Nanobody mutations against an L,D-transpeptidase catalytic domain

The target is the catalytic domain of an L,D-transpeptidase from Bacillota, and the binder is a nanobody. Every structure and every change in binding below comes from computation, not from experiment.

Target sequence: MTIRVYKAQRALEAWRDGRCVLRAGVSLGPGAAEGRKLREGDLRTPEGGYFVCAKNASSKYYLSLGISYPNARDAREGFARGEITGEQLEAIISAEIGRRRPDWDTPLGGFVMIHGEHPGGRTGDWTAGCAALKNADMRALFEMAEIGDEVEILP

Starting nanobody: QVQLQESGGGLVQAGGSLRLSCTTSGLTLSNYILSWFRQAPGEEREFVGAIFGSGDITDYADSVKGRFTISRDNAKNTFYLQMNSLKTEDTAVYYCAAKDKKSPATYTGSGYWGQGTQVTVSS

Structure prediction before any mutation:
């Protein structure tokens, strides 16, 4: 299955066997329009090719799917900016090749999720860079999603 | 004293192949990220690819993936760029570089660079 997040449209689609099997609205963070995520704390949503690397049925935001940010491109660029070490870069690239969860504790940030609603009922661009769905949509997505499913995040 | 020197550049027809070498001295290659960059006239320097000195991990720019291969020979203190299926767009000065794996690459003095070798791909 492929999950597609369209940042400008505030939309998420799930695709299976060439068919769109889910279409939902998303809430992002206040940095979403400023470009793709570059580092911890920038409140931006990543752009590019990722995969589902974690599933958590016990989230404060209902259900969550962990996204494999940073990917190799994110890490190469972060290294070029001097924000991570070569050892951190190597580990992130190795995780992408092996389709494992990357190190989320580097200066590039991590813990980028697709998840359900804020428990206090917040709307608009309320996340710190994650993609938030209404709980009904998040439940439908979570039931279909598998570790390793492709996630494509588009401007 | 650390030195890097490129060799193997030259003129080649589109569709042809070249192998660049970067000969190093004063380095233990396994401790470094070994990389190739290129710069065409009037353009910014562009990442081409890298191999980690421990030997198992490579990374390539999308524009060269599947056509270029980086390898190394630690015993000869040399790493290579094999360029296949060359295009006129690959015309540039190619630079080799070695950067310490343990420090961030923010500083101009944090890595070592070769002087460059010209690659010209004719139609």
């Amino acid at each position: 299955m492929t999950i597609r997040v369209y940042k400008a449209q505030r939309a998420l689609e799930a695709w299976r066997d060439g068919r769109c099997v889910l279409r939902a609205g998303v809430s992002l963070g206040p940095g979403a329009a400023e470009g793709r995520k570059l580092r911890e704390g920038d409140l931006r949503t990543p752009e590019g090719g990722y995969f589902v690397c974690a599933k958590n049925a016990s989230s404060k935001y209902y259900l969550s799917l962990g996204i494999s940010y940073p990917n190799a491109r994110d890490a190469r660029e972060g290294f070029a900016r001097g924000e991570i070490t070569g050892e951190q870069l190597e580990a992130i690239i190795s995780a992408e090749i092996g389709r494992r969860r990357p190190d989320w504790d580097t200066p590039l940030g991590g813990f980028v999720m697709i998840h359900g609603e804020h428990p206090g009922g917040r709307t608009g661009d309320w996340t710190a860079g994650c993609a938030a769905l209404k709980n009904a949509d998040m439940r439908a997505l979570f039931e279909m999603a598998e570790i390793g499913d492709e996630v494509e995040i588009l401007p | 004293q650390v030195q890097l020197q490129e060799s193997g550049g030259g003129l080649v027809q589109a569709g042809g192949s070249l192998r660049l070498s970067c000969t190093t001295s004063g380095l233990t290659l396994s401790n470094y990220i070994l990389s190739w960059f290129r710069q065409a006239p009037g353009e910014e320097r562009e990442f081409v690819g890298a191999i980690f000195g421990s030997g198992d991990i490579t990374d390539y720019a999308d524009s060269v993936k599947g056509r270029f291969t980086i390898s190394r020979d630690n015993a000869k203190n040399t790493f290579y760029l094999q360029m296949n299926s060359l295009k006129t767009e690959d015309t540039a000065v190619y630079y080799c570089a070695a950067k310490d794996k343990k420090s961030p690459a923010t500083y101009t003095g944090s890595g070592y660079w070769g002087q460059g070798t010209q690659v010209t791909v004719s139609s």

The site spans two helical stretches of the target and the loop between them. It offers hydrophobic side chains (Phe79, Leu89, Ile93), charged ones (Arg76, Glu87, Glu90) and accessible backbone at Gly86. The nanobody meets it with all three CDR loops and framework residue Phe47. Nanobody numbering is sequential, not by an antibody scheme. Each candidate is one mutation of the reference, the best design so far.

Candidate 1. Pro104Ser changes a CDR3 residue that only grazes the target's Gly82, Ile84 and Thr85. The variant is predicted to bring no gain and no loss, and the reference stands. It has no reliable pose, so the serine's contacts are unknown.

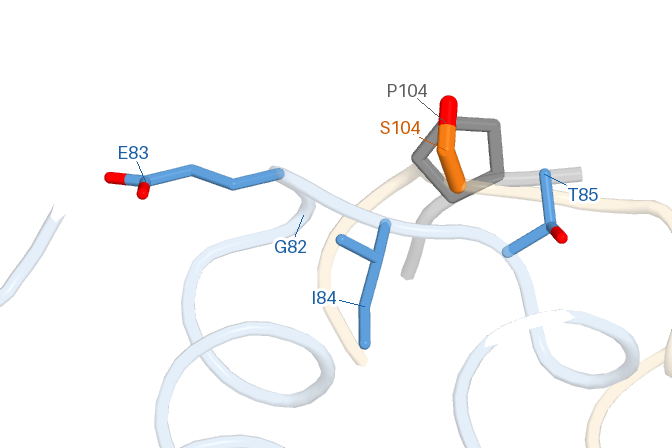
Pro104Ser beside the target's Gly82, Glu83, Ile84 and Thr85, with the old side chain in gray, the new one in orange and target residues in blue. Throughout, dashed lines are the polar contacts of just the one model drawn; the text follows the consensus of the predictions, so the two can differ.

Candidate 2. Phe52His replaces a CDR2 ring that rests against the target's Leu89, Glu90 and Ile93. All told, the variant is predicted to bind more weakly and is set aside. Its placement is uncertain, but a smaller, polar ring probably suits the leucine and isoleucine less well.

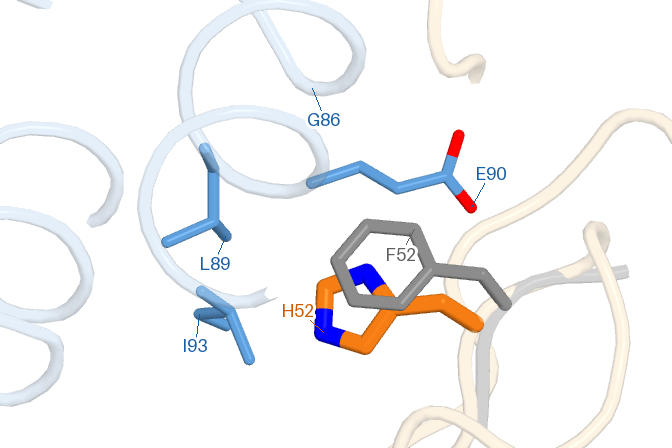
Phe52His with the target's Gly86, Leu89, Glu90 and Ile93.

Candidate 3. Ala105Trp enlarges a CDR3 residue in faint contact with the target's Phe79 and Gly82. The mutation renders the nanobody a less potent binder in the model and is not kept. No dependable pose emerges; the indole may simply be too large for this spot.

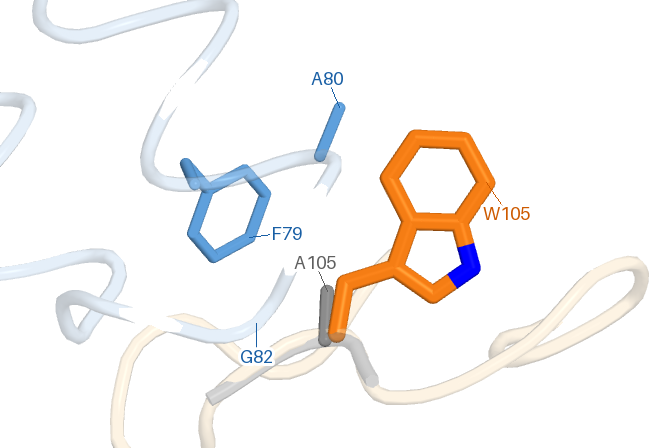
Ala105Trp with the target's Phe79, Ala80 and Gly82.

Candidate 4. Ile57Met alters a CDR2 side chain lying along the target's Glu90, Ile93 and Ser94. The substitution reduces predicted affinity, so Ile57 stays. Without a trustworthy pose the reason is tentative: methionine is also hydrophobic, but it is flexible and lacks the branched shape that may fit this helix.

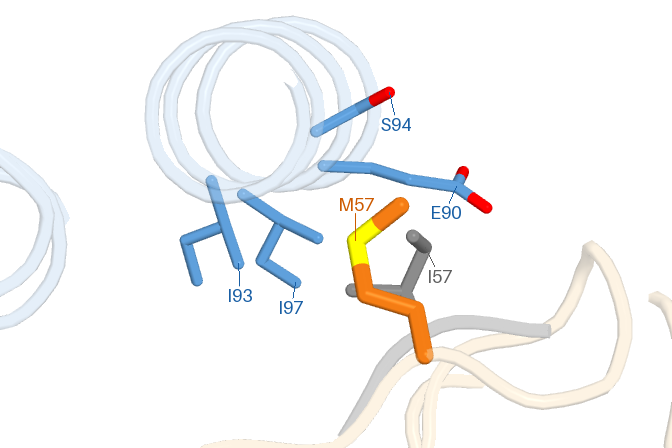
Ile57Met with the target's Glu90, Ile93, Ser94 and Ile97.

Candidate 5. Ser54Arg replaces a CDR2 hydroxyl that hydrogen-bonds to the target's Glu90. With the arginine in place, computed binding is weaker than for the reference, which is retained. A salt bridge looks possible on paper, but the model finds no convincing pose, and the loss has no clear explanation.

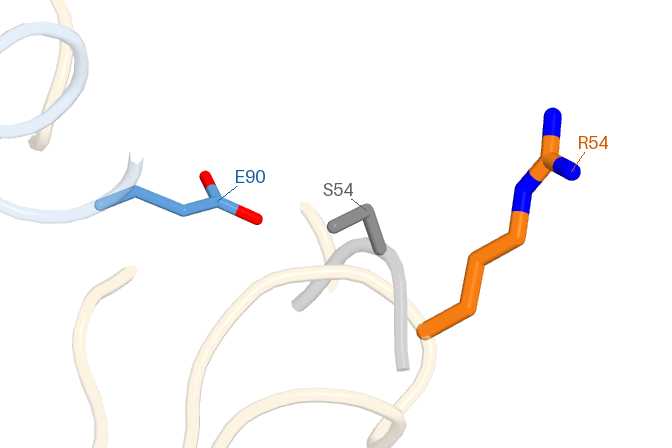
Ser54Arg with the target's Glu90.

Candidate 6. Ser54Leu swaps the same hydrogen-bonding serine for a nonpolar side chain. The variant shows neither gain nor loss in predicted binding, and the reference is unchanged. Leu54 makes no lasting contact with the target. The serine's bond to Glu90 therefore seems dispensable, and its loss alone is unlikely to account for the arginine result.

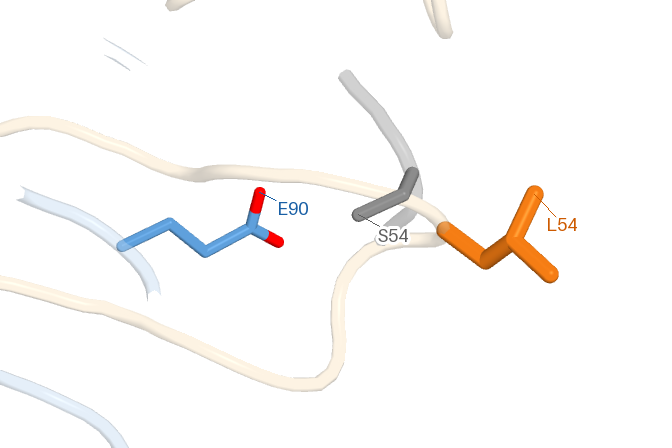
Ser54Leu with the target's Glu90.

Candidate 7. Ile33Phe changes the CDR1 residue that sits against the target's Phe79 and Gly86. Overall, the variant is expected to bind more weakly and is dropped. Its pose is unresolved, though a rigid ring plausibly crowds a space that isoleucine already fills.

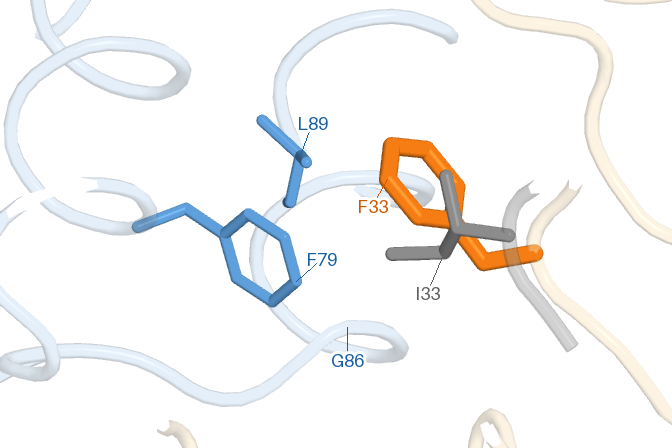
Ile33Phe with the target's Phe79, Gly86 and Leu89.

Candidate 8. Lys99Val shortens a CDR3 side chain that leans on the target's Phe79. The mutation makes the nanobody a more potent binder by prediction, and this becomes the reference. Val99 touches the same ring. The likely benefit is that a compact hydrophobic group keeps the contact without bringing a charge and a flexible chain into a nonpolar patch.

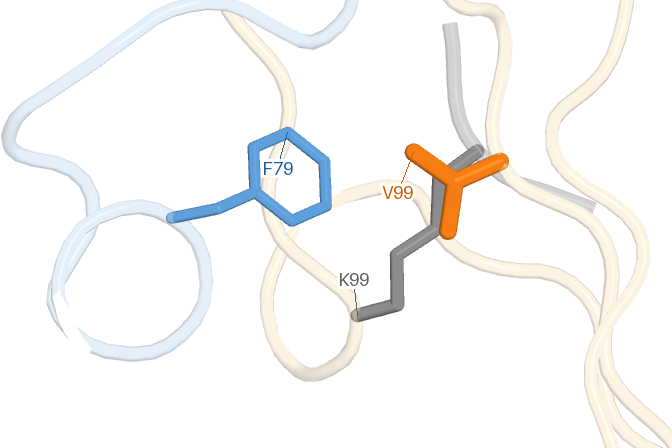
Lys99Val with the target's Phe79.

Candidate 9. Pro104Ser is now made alongside Val99, where the proline has no consistent target contact. The substitution enhances predicted affinity and is carried forward. Ser104 brushes the target's Thr85, and the nanobody's Lys101 gains a contact with the target's Glu87. A polar residue here may help CDR3 settle against the site. The same mutation was neutral in candidate 1, so its value appears to depend on the rest of the loop.

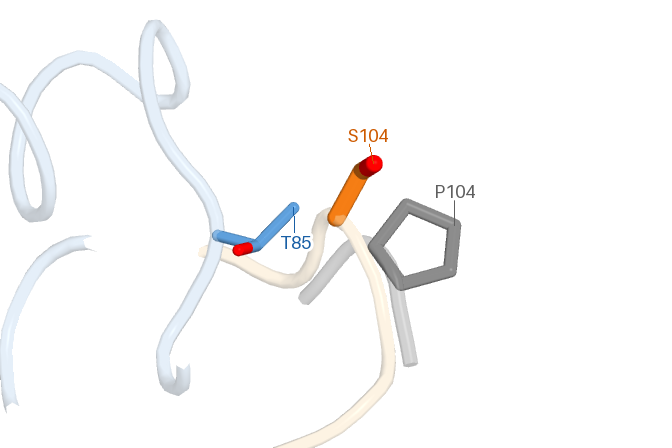
Pro104Ser with the target's Thr85.

Candidate 10. Lys101Ser trims a CDR3 residue that forms a salt bridge with the target's Glu90 and meets Gly86 and Glu87 through both packing and backbone hydrogen bonds. With the serine in place, modelled binding is weaker than for the reference, and Lys101 stays. The backbone bonds survive, but the salt bridge and packing go, as does the contact between the nanobody's Val99 and the target's Phe79. Lysine's reach and charge probably help seat the whole loop.

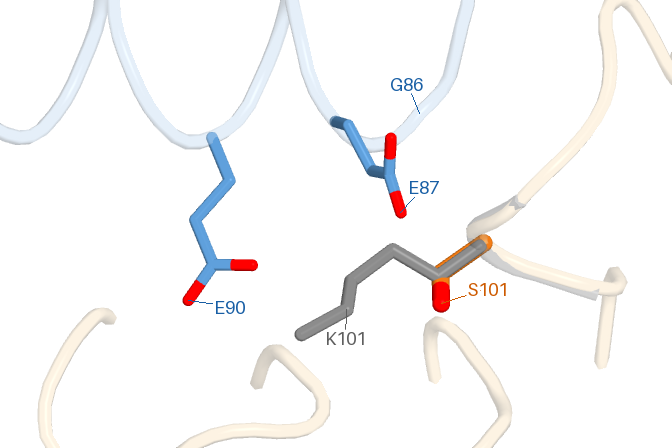
Lys101Ser with the target's Gly86, Glu87 and Glu90.

Candidate 11. Ser104Ala removes the hydroxyl from a residue that lightly touches the target's Thr85. The variant is a drop, with poorer predicted binding. Ala104 has no persistent target contact. Since alanine also frees the backbone from proline's ring, serine's advantage may owe more to polarity than to flexibility.

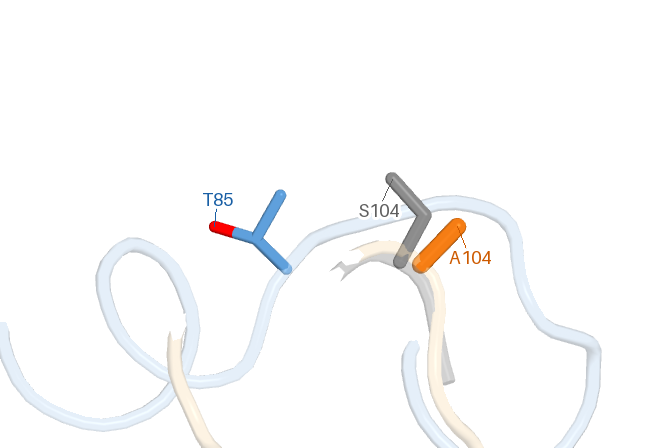
Ser104Ala with the target's Thr85.

Candidate 12. Ala105Ser adds a hydroxyl to a CDR3 residue that just reaches the target's Phe79. On balance, the variant is computed to bind more weakly and is discarded. Ser105 keeps that faint contact, but the nanobody's Lys101 no longer packs against the target's Glu87. Taken with the tryptophan result, this suggests that the loop sits best with a small nonpolar residue here.

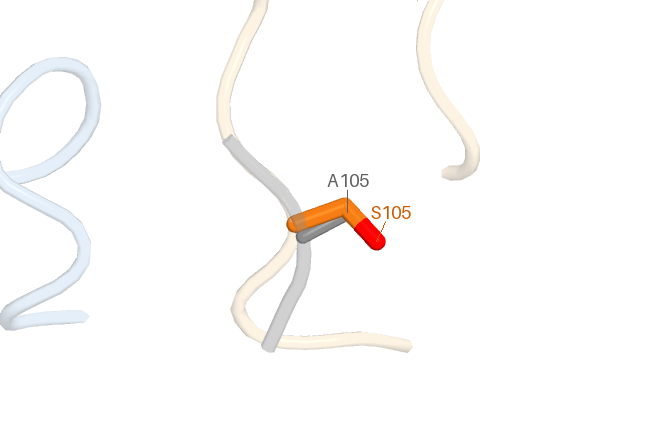
Ala105Ser, with no target residue near enough to be drawn.

Candidate 13. Gly55Ser adds a side chain at a CDR2 position with no regular target contact. The mutation renders the nanobody more potent in predicted binding and joins Val99 and Ser104 in the reference. Ser55 hydrogen-bonds to the target's Glu90. The gain likely comes from a short donor well placed to reach a carboxylate that the nanobody's Lys101 also engages.

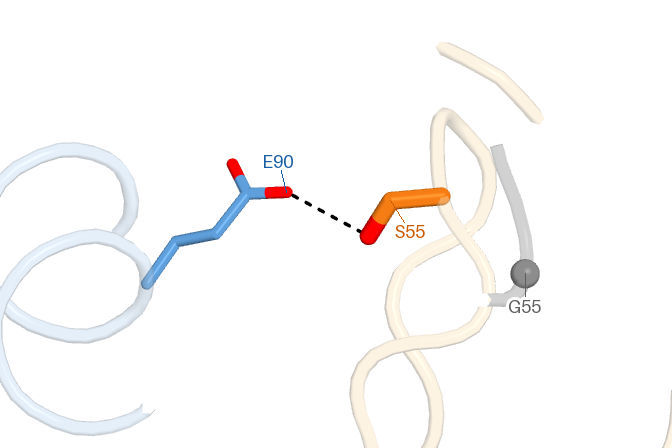
Gly55Ser with the target's Glu90.

Candidate 14. Phe52Tyr adds a hydroxyl to the CDR2 ring that covers the target's Leu89, Glu90 and Ile93. The substitution sharply reduces predicted affinity, and Phe52 is kept. Tyr52 hydrogen-bonds to the backbone of the target's Gly86 and Glu90 and still lies against Glu90, but it loses Leu89 and Ile93. Satisfying the hydroxyl seems to draw the ring off its hydrophobic partners, at a cost the new bonds do not repay.

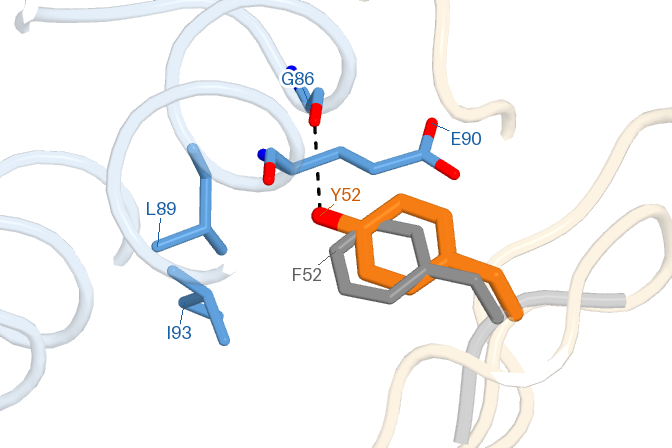
Phe52Tyr with the target's Gly86, Leu89, Glu90 and Ile93.

Candidate 15. Ser104Arg lengthens a residue that, in this reference, skims the target's Gly82, Ile84 and Thr85. With the arginine in place, predicted binding is about the same, and the serine stays. Arg104 extends to the target's Glu83 and Pro107 as well, but all its contacts are glancing. The position appears to accept a long polar side chain without profiting from the extra reach.

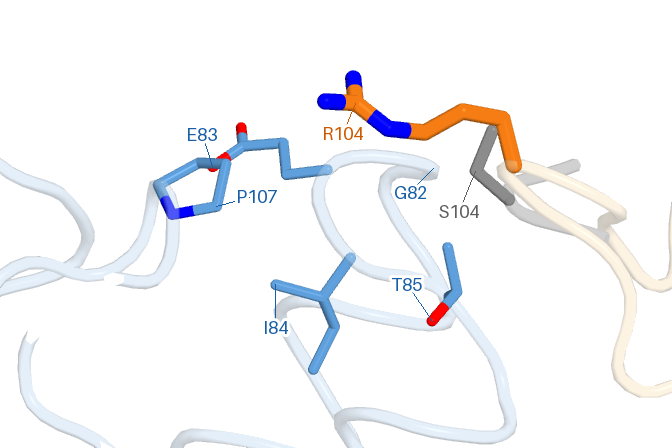
Ser104Arg with the target's Gly82, Glu83, Ile84, Thr85 and Pro107.

Candidate 16. Ile57His puts a polar ring in place of the CDR2 side chain that contacts the target's Glu90, Ile93 and Ser94. The variant is predicted to bind far worse and is dropped. His57 retains only Ile93. Elsewhere, the nanobody's Phe52 leaves Ile93 and meets Gly86, Ser54 hydrogen-bonds to Glu90, and Ser104 gains a backbone bond to Gly86. The target's Arg76 loses both its packing with the nanobody's Phe47 and its salt bridge with Asp59. The nanobody appears to shift on the site, suggesting that isoleucine's shape helps hold it in register.

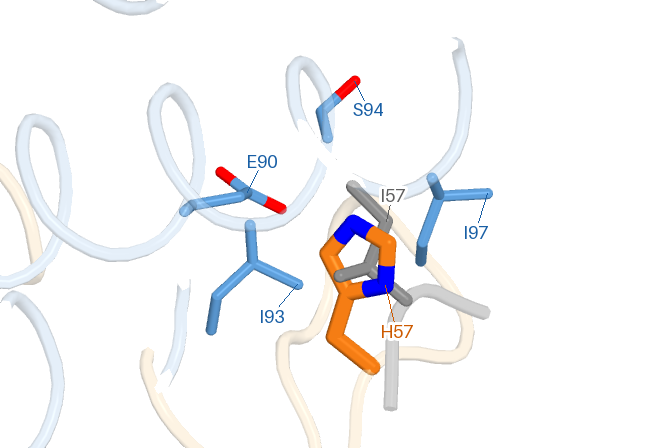
Ile57His with the target's Glu90, Ile93, Ser94 and Ile97.

Candidate 17. Thr58Arg changes a CDR2 residue in marginal contact with the target's Ile93 and Ile97. All told, the variant is expected to bind no differently, and the reference holds. Arg58 only grazes Ile93, so this side chain probably contributes little to the interface.

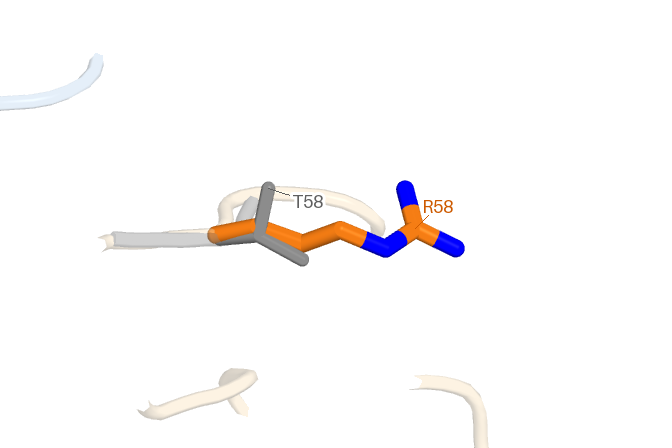
Thr58Arg, with no target residue close enough to appear.

Candidate 18. Phe52Gln exchanges the ring against the target's Leu89, Glu90 and Ile93 for a flexible amide. The mutation leaves the nanobody a far less potent binder in the model and is rejected. No reliable pose is found. As with histidine and tyrosine, the likely problem is a polar group facing a largely hydrophobic surface.

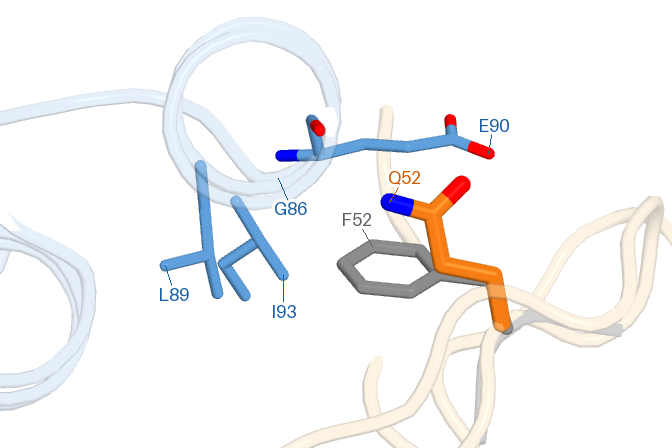
Phe52Gln, overlaid on the reference's pose, with the target's Gly86, Leu89, Glu90 and Ile93.

The best design overall is candidate 13, carrying Gly55Ser, Lys99Val and Pro104Ser. It is predicted to bind far better than the starting nanobody, and its interface is modelled with confidence.

Final nanobody: QVQLQESGGGLVQAGGSLRLSCTTSGLTLSNYILSWFRQAPGEEREFVGAIFGSSDITDYADSVKGRFTISRDNAKNTFYLQMNSLKTEDTAVYYCAAVDKKSSATYTGSGYWGQGTQVTVSS

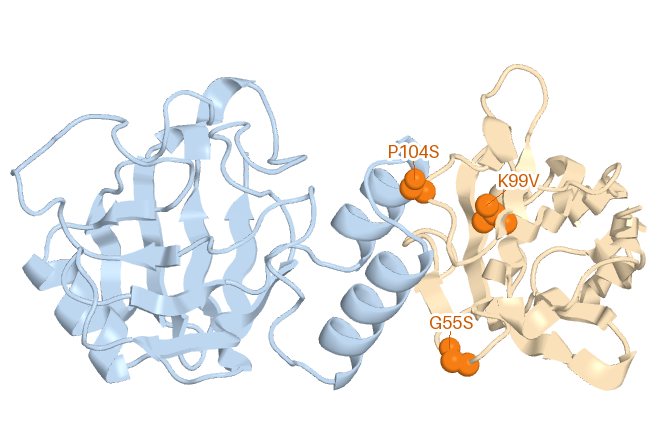
The whole final complex, with the target in pale blue, the nanobody in pale orange and the side chains that differ from the start as orange spheres.

Against this target, the predictions favor a closely fitted hydrophobic center with polar contacts around it. The nanobody's Phe52 and Ile57 cover the helix around the target's Ile93, while its Ile33, Val99 and Tyr107 gather around the target's Phe79. Position 52 prefers a nonpolar ring, and positions 33, 57 and 99 prefer branched aliphatic side chains. The target's Glu90 is best served by a short hydrogen-bond donor at nanobody position 55 and a long, positive side chain at 101, whose backbone also pairs with the target's Gly86 and Glu87. The target's Arg76 is held by the nanobody's Phe47 and Asp59, although neither is tested by mutation.

At the edge, the predictions favor a polar residue at nanobody position 104 once Val99 is present, and alanine at 105. They argue most strongly against polar replacements at 52 and 57, even ones that bring new hydrogen bonds. They also disfavor methionine at 57, aromatic bulk at 33 or 105, serine at 101 or 105, and arginine at 54.